# Designing a nanobody against the J domain of DnaJ homolog subfamily C member 3

Target, the J domain of chicken (Gallus gallus) DnaJ homolog subfamily C member 3: DYYKILGVKRNARKQEIIKAYRKLASQWHPDNFQSEEEKKKAEKKFIDIAAAKEVLTDPEMRRKFDAGE

Starting nanobody: EVQLVESGGGLVQPGGSLRLSCAASGRTFDLDVMGWYRQAPGKGRELVAGIDTLIDYTGYADSVKGRFTISRDNAKNTLYLQMNSLRPEDTAVYYCAFASSILLFFRHGKAHYWGQGTLVTVSS

This is the structural model for those sequences.
Amino acid sequence: DYYKILGVKRNARKQEIIKAYRKLASQWHPDNFQSEEEKKKAEKKFIDIAAAKEVLTDPEMRRKFDAGE
Amino acid sequence: EVQLVESGGGLVQPGGSLRLSCAASGRTFDLDVMGWYRQAPGKGRELVAGIDTLIDYTGYADSVKGRFTISRDNAKNTLYLQMNSLRPEDTAVYYCAFASSILLFFRHGKAHYWGQGTLVTVSS
């Protein structure tokens, strides 16, 4: 659930989604971590965060996601 | 529609420097990821450098770290690649790109818009 990944409501506007992305992506960017294990865990979270932003900020992709497609 | 025009390529001797420019025209809002790929003759296209402006992230391929610097002029909507200490292995066609997806750009070499490419030849 992309909305839960970003911590935003389902009616969130694009600017709210981008704001959540900036905060979470900056927090979980693998470059902020030292050990390879921590980098790998952060990368997994970062991938989910980036995917959520991409889907929810594109009107067509968001429509398809919301419709269960 | 966004159009990307690269310039600054050419022939240079090893150890030399070049600065590539990529002028973007049209509406580039939502294209927060931008960068450079290159393709050497007979080889696949590879990442050189990229920026995600939403999170102030800059990434480089290991082969160019410390020699190349990517930068951007927001007022001119222009992306730059400063290439120092050039080697024959840097010979390639360099393509600029603008995109909205950090994952598609950095991991999969995909972008919404690509330039036509500018040739850089490093030869003695």
């Amino acid at each position: 659930d992309y909305y839960k990944i970003l911590g935003v409501k389902r009616n969130a506007r694009k600017q709210e989604i981008i704001k959540a992305y900036r905060k979470l992506a900056s927090q979980w960017h693998p470059d902020n971590f030292q050990s390879e294990e921590e980098k790998k865990k952060a990368e997994k979270k970062f991938i989910d965060i980036a995917a959520a932003k991409e889907v929810l900020t594109d009107p067509e992709m968001r429509r398809k996601f919301d419709a269960g497609e | 529609e966004v159009q990307l025009v690269e310039s600054g390529g050419g022939l240079v001797q090893p150890g030399g420097s070049l600065r590539l420019s990529c002028a973007a025209s049209g509406r580039t809002f939502d294209l927060d990821v931008m960068g450079w790929y290159r393709q050497a003759p007979g080889k696949g296209r590879e990442l050189v450098a990229g920026i995600d402006t939403l999170i102030d992230y800059t990434g480089y391929a290991d082969s160019v770290k410390g020699r190349f610097t990517i930068s951007r002029d927001n007022a001119k909507n222009t992306l730059y690649l400063q290439m120092n200490s050039l080697r024959p292995e840097d010979t390639a066609v360099y393509y600029c790109a603008f995109a909205s997806s950090i994952l598609l750009f950095f991991r999969h070499g995909k972008a919404h818009y690509w330039g036509q490419g500018t040739l850089v030849t490093v030869s003695s």

All structures and binding outcomes described here are computed predictions, not measurements.

## Contacts around target Y21 and K14

The first mutant carries I55F in CDR2 (numbering is sequential along each chain). The binder's I55 rests against target Y21, A25 and F46. With I55F, the binder is predicted to bind the target less tightly, so the starting design remains the running best. The mutant has no reliable pose from which to read new contacts. Phenylalanine is also hydrophobic, but its rigid ring may be too large for the space among these residues.

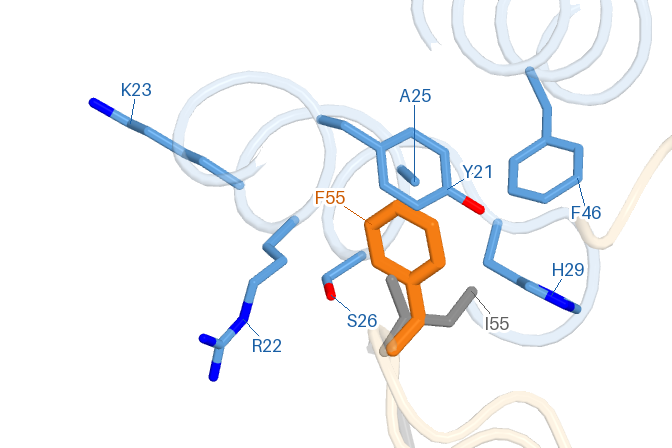
I55F overlaid on the earlier pose near target Y21, A25 and F46, with the old side chain gray, the new one orange and target residues blue. These views use one predicted model apiece and draw its polar contacts as dashes; the text counts only contacts that most of the models share.

D52K reverses the charge of a CDR2 aspartate that hydrogen-bonds to target Y21. The D52K variant is predicted to perform far worse than the running best and is dropped. It cannot be placed on the target with confidence. Lysine cannot accept a hydrogen bond from the tyrosine hydroxyl, and its positive charge may be repelled by nearby target K53.

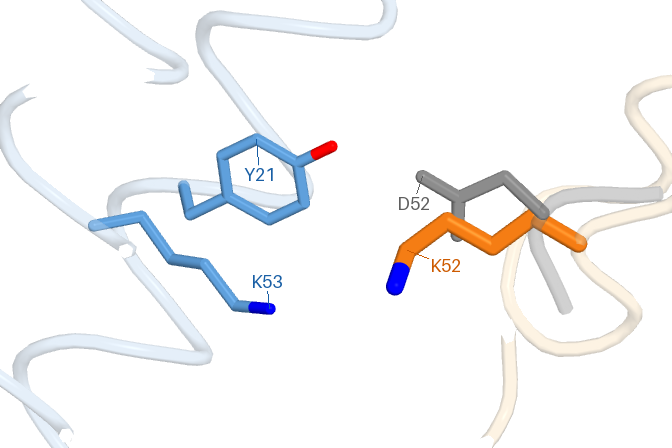
D52K overlaid on the earlier pose, with target Y21 and K53.

In CDR1, D30Q replaces the aspartate that forms a salt bridge with target K14. The mutation weakens predicted binding and is not kept. Its pose is uncertain, but the loss of charge is a likely cause: glutamine can hydrogen-bond to a lysine, yet cannot form an ion pair with it.

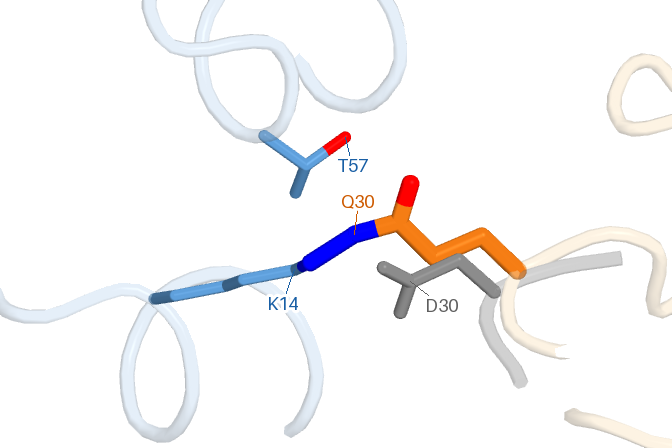
D30Q with target K14 and T57.

## The CDR3 and CDR1 loops

The next mutant combines S101K and R107K in CDR3. The binder's S101 hydrogen-bonds to target E54 and lies against it, while R107 forms a salt bridge with target E43 and touches I47. The pair leaves the predicted hold on the target looser than that of the running best, and is discarded. No dependable pose emerges. A lysine beside E54 looks attractive by charge, but may not fit where a small serine sits. The two mutations cannot be judged separately here.

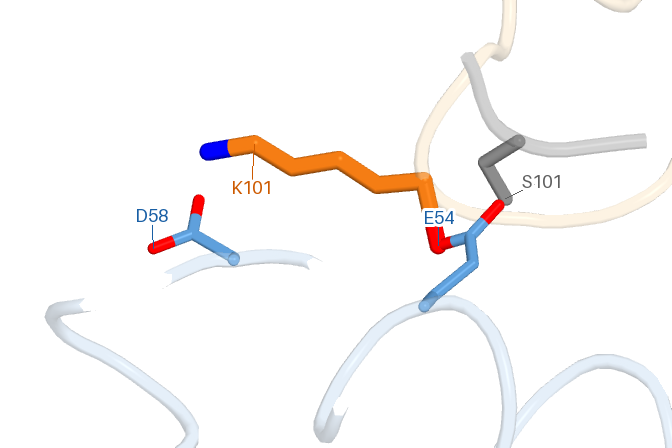
S101K with target E54 and D58.

D30Y puts an aromatic ring in place of the aspartate paired with target K14. With D30Y, the binder appears in the prediction to bind less tightly, and D30 stays. The binding geometry is again unresolved. Tyrosine, like glutamine, is polar but neutral, which supports the inference that K14 favors a negative partner.

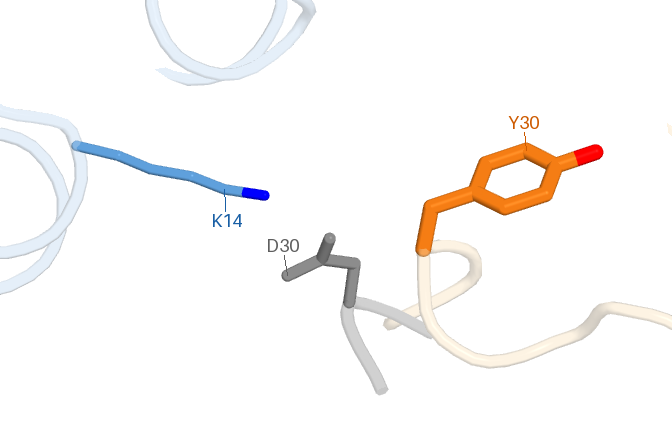
D30Y with target K14.

R107L exchanges the arginine that reaches target E43 and I47 for a shorter, nonpolar side chain. The R107L variant is computed to perform on par with the running best, which stays unchanged. L107 makes no lasting contact with the target, so the arginine's contacts apparently contribute little in this design. An exposed salt bridge can be worth little because water solvates the separated charges well.

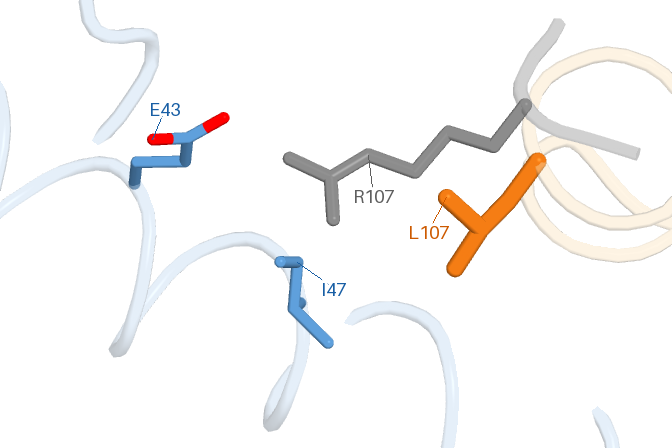
R107L with target E43 and I47.

F29S in CDR1 and F105L in CDR3 replace two binder phenylalanines, neither in steady contact with the target. Together they have essentially no effect on predicted binding, and the mutant is not adopted. The new residues also stay clear of the target, which probably explains the tolerance.

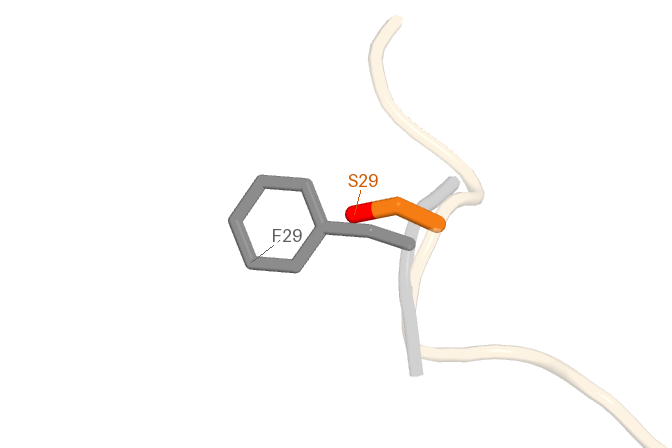
F29S, with no target residue close enough to be drawn.

D30F removes the charge facing target K14, and in the same mutant L104A shortens a CDR3 leucine that only grazes target E54. These mutations leave the modelled hold looser than that of the running best, and neither is kept. The pose is too uncertain to interpret. The other substitutions of D30 make the lost salt bridge a reasonable suspect, although L104A may contribute.

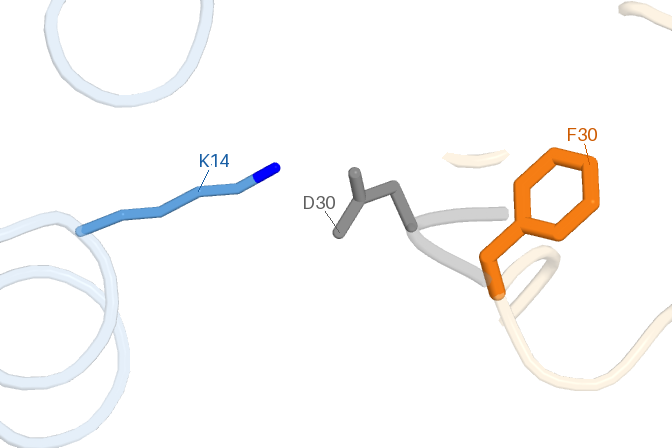
D30F with target K14.

## The surface around target Y21, H29 and F46

Y57F removes the hydroxyl from a CDR2 tyrosine that leans against target H29. With Y57F, the binder is expected to bind about as tightly, and the running best is retained. F57 keeps the contact with H29, suggesting that the ring supplies the interaction and the hydroxyl adds little.

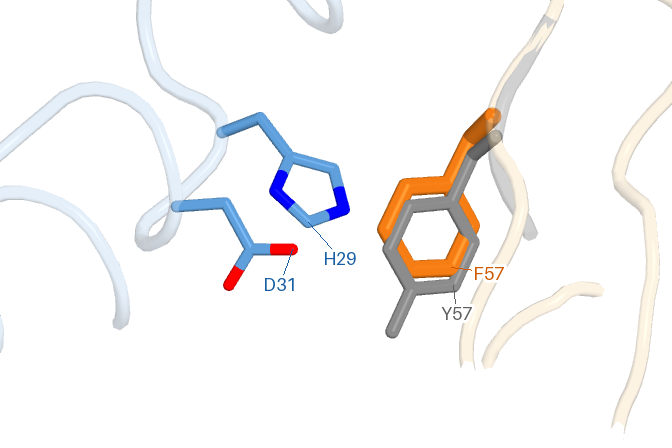
Y57F with target H29 and D31.

D52M replaces the binder's hydrogen-bond partner for target Y21, while L103V shortens a CDR3 leucine that covers target I47 and A50. This variant is predicted to perform worse than the running best and is set aside. It lacks a trustworthy pose. Methionine is a poor substitute for a carboxylate as an acceptor, and valine may not reach the surface that leucine covers. Either could account for the result.

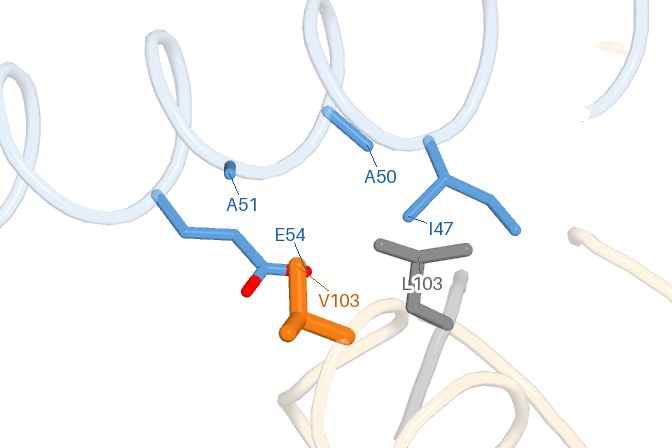
L103V with target I47, A50, A51 and E54.

I55H and I102L alter two binder isoleucines that meet target F46, with I55 also touching Y21 and A25. The combination weakens computed binding, so both isoleucines stay. No convincing pose is found. Histidine brings a polar ring into a largely nonpolar site, and leucine branches at a different carbon from isoleucine. The result agrees with a dislike of rings at position 55, but does not isolate it.

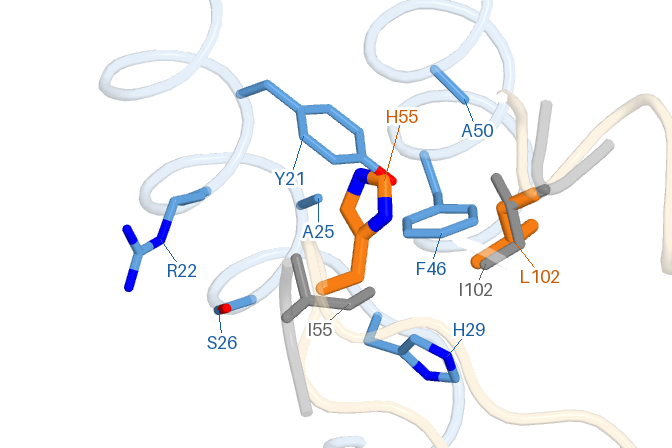
I55H and I102L overlaid on the earlier pose, with target Y21, A25, F46 and A50.

L54D changes a CDR2 leucine that nestles against target I18 and Y21 and makes a backbone hydrogen bond with target R22. L54D leaves the predicted hold looser than that of the running best, and is rejected. The mutant's placement is uncertain. Although target R22 and K53 offer positive charges nearby, aspartate probably gives up too much nonpolar contact and is costly to strip of water.

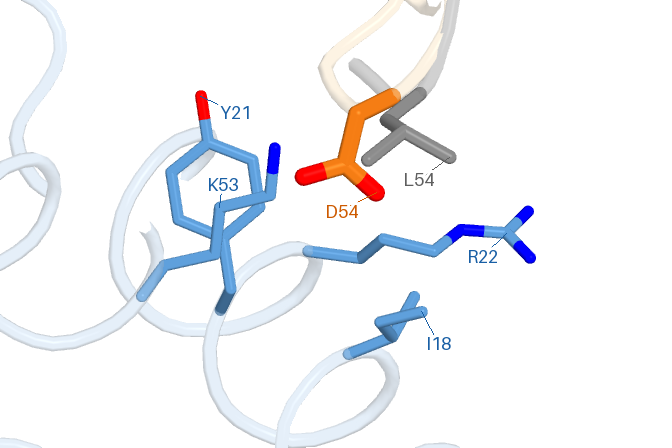
L54D overlaid on the earlier pose, with target I18, Y21, R22 and K53.

The next mutant pairs Y57H, at the ring touching target H29, with R107K, at the side chain contacting target E43 and I47. With these mutations, the binder is predicted to bind far more tightly, and it becomes the running best. H57 still lies against target H29 and now hydrogen-bonds to both H29 and target D31. K107 retains the arginine's contacts. Elsewhere, binder D32 gains a salt bridge with target K53, and binder I102 shifts from target F46 to Y21. Binder I55 loses touch with Y21, and S101 no longer fits closely against E54.

Histidine is a plausible source of the gain, since its ring nitrogens offer hydrogen bonds that neither tyrosine nor phenylalanine makes here. However, neither mutation is tested alone, and the rearranged contacts may also matter.

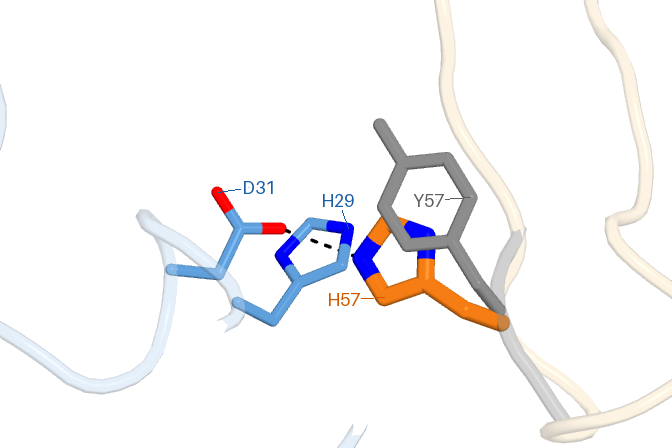
Y57H with target H29 and D31.

On this new background, D30S, L54E and K107N are made together. The binder's D30 pairs with target K14, L54 contacts target Y21 and R22, and K107 contacts target E43 and I47. The variant is computed to perform far worse than the running best and goes no further. Its pose cannot be established. Removing the charge at 30 and adding one at 54 both repeat kinds of change that were unfavorable earlier, though the share of each mutation is unknown.

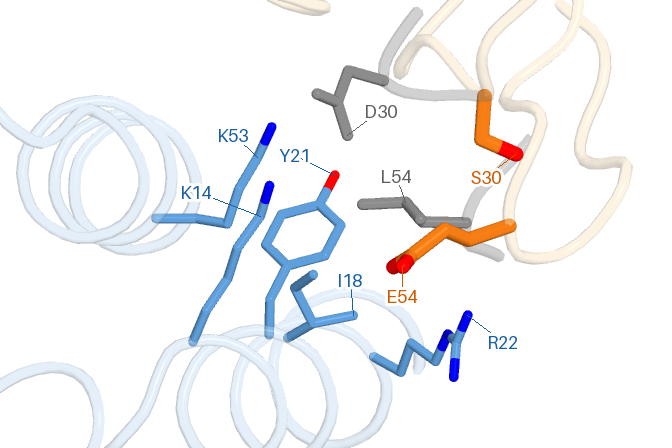
L54E and D30S overlaid on the earlier pose, with target K14, I18, Y21 and R22.

## Along CDR3

H108R replaces a binder histidine that has no persistent contact with the target. The mutation improves predicted binding and is carried into the running best. R108 forms a salt bridge with target E54, probably because arginine has the length and dependable positive charge that histidine lacks. Binder S101 also settles back against E54, I102 returns from target Y21 to F46, and L103 loses contact with target I47.

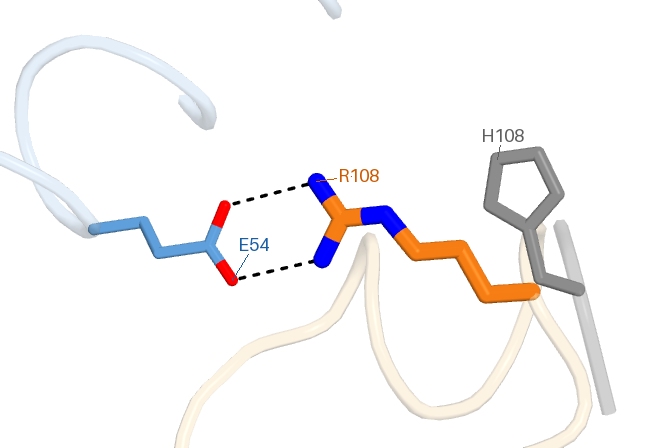
H108R with target E54.

R108L then substitutes leucine for the arginine paired with target E54. It leaves the modelled hold far looser than that of the running best, so R108 stays. L108 makes no steady target contact, although binder L103 regains target I47. The lost salt bridge is the likeliest cause, but it may not explain the full size of the drop, since histidine also lacks that contact.

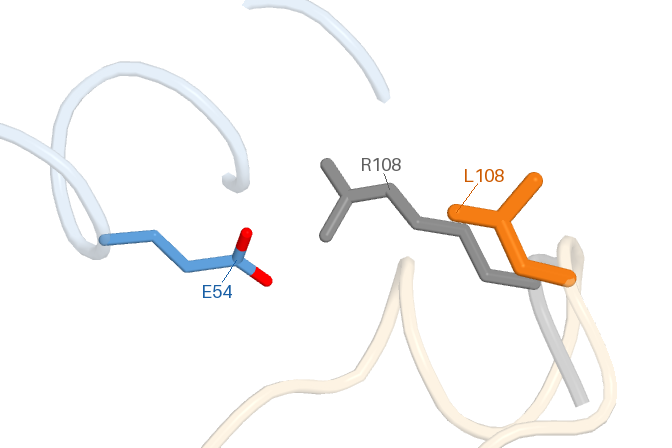
R108L with target E54.

Another mutant combines F29S, I102Y and L104I. The binder's F29 makes no regular target contact, I102 sits against target F46 and A50, and L104 just brushes target E54. With all three mutations, the binder is predicted to bind more tightly, and this becomes the running best. Y102 keeps the contact with F46, gives up A50 and hydrogen-bonds to target H29. I104 fits against E54, and binder I55 regains target Y21, while S29 stays out of contact.

Tyrosine plausibly suits this site because it offers a ring to F46 and a hydroxyl to H29. F29S was neutral in an earlier pair, which points toward the CDR3 mutations, but their contributions are not separated.

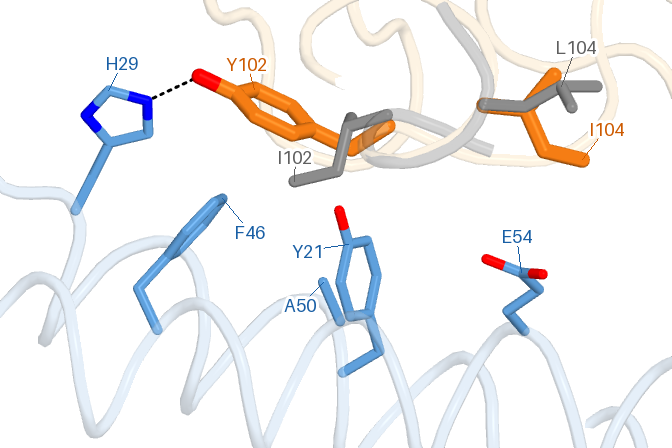
I102Y and L104I with target Y21, H29, F46, A50 and E54.

## The complete interface

The best design overall carries F29S, Y57H, I102Y, L104I, R107K and H108R. It is predicted to bind far better than the starting nanobody, and its interface is modelled with confidence.

Final sequence: EVQLVESGGGLVQPGGSLRLSCAASGRTSDLDVMGWYRQAPGKGRELVAGIDTLIDHTGYADSVKGRFTISRDNAKNTLYLQMNSLRPEDTAVYYCAFASSYLIFFKRGKAHYWGQGTLVTVSS

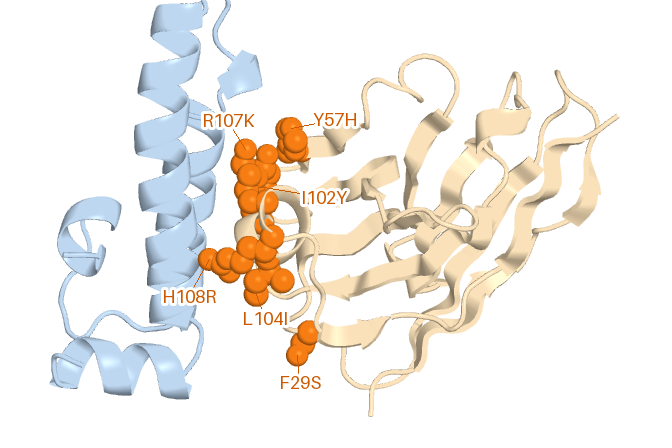
The whole final complex, with the target pale blue, the binder pale orange and the side chains that differ from the start as orange spheres.

## What this target wants from a binder

The predictions favor aliphatic side chains against the nonpolar parts of the target's helices. Binder L54 covers target I18, Y21 and R22, I55 meets Y21, R22 and A25, and L103 lies over A50 and A51. Around target H29, they favor rings that can also hydrogen-bond: histidine at binder position 57, which reaches target D31 as well, and tyrosine at 102, which also rests against target F46. Both preferences come from combined mutations.

Among the polar contacts, the strongest support is for binder D30 opposite target K14, D52 opposite Y21, and R108 opposite E54. Binder S101 and I104 also meet E54, while D32 and the backbone of S100 engage target K53. The salt bridge from binder position 107 to target E43 appears less important, at least in the starting design.

The predictions argue against neutral residues at binder position 30, lysine at 52, acidic residues at 54, rings at 55 and leucine at 108. A nearby opposite charge on the target is not enough to justify a charged side chain where a close nonpolar contact would be lost.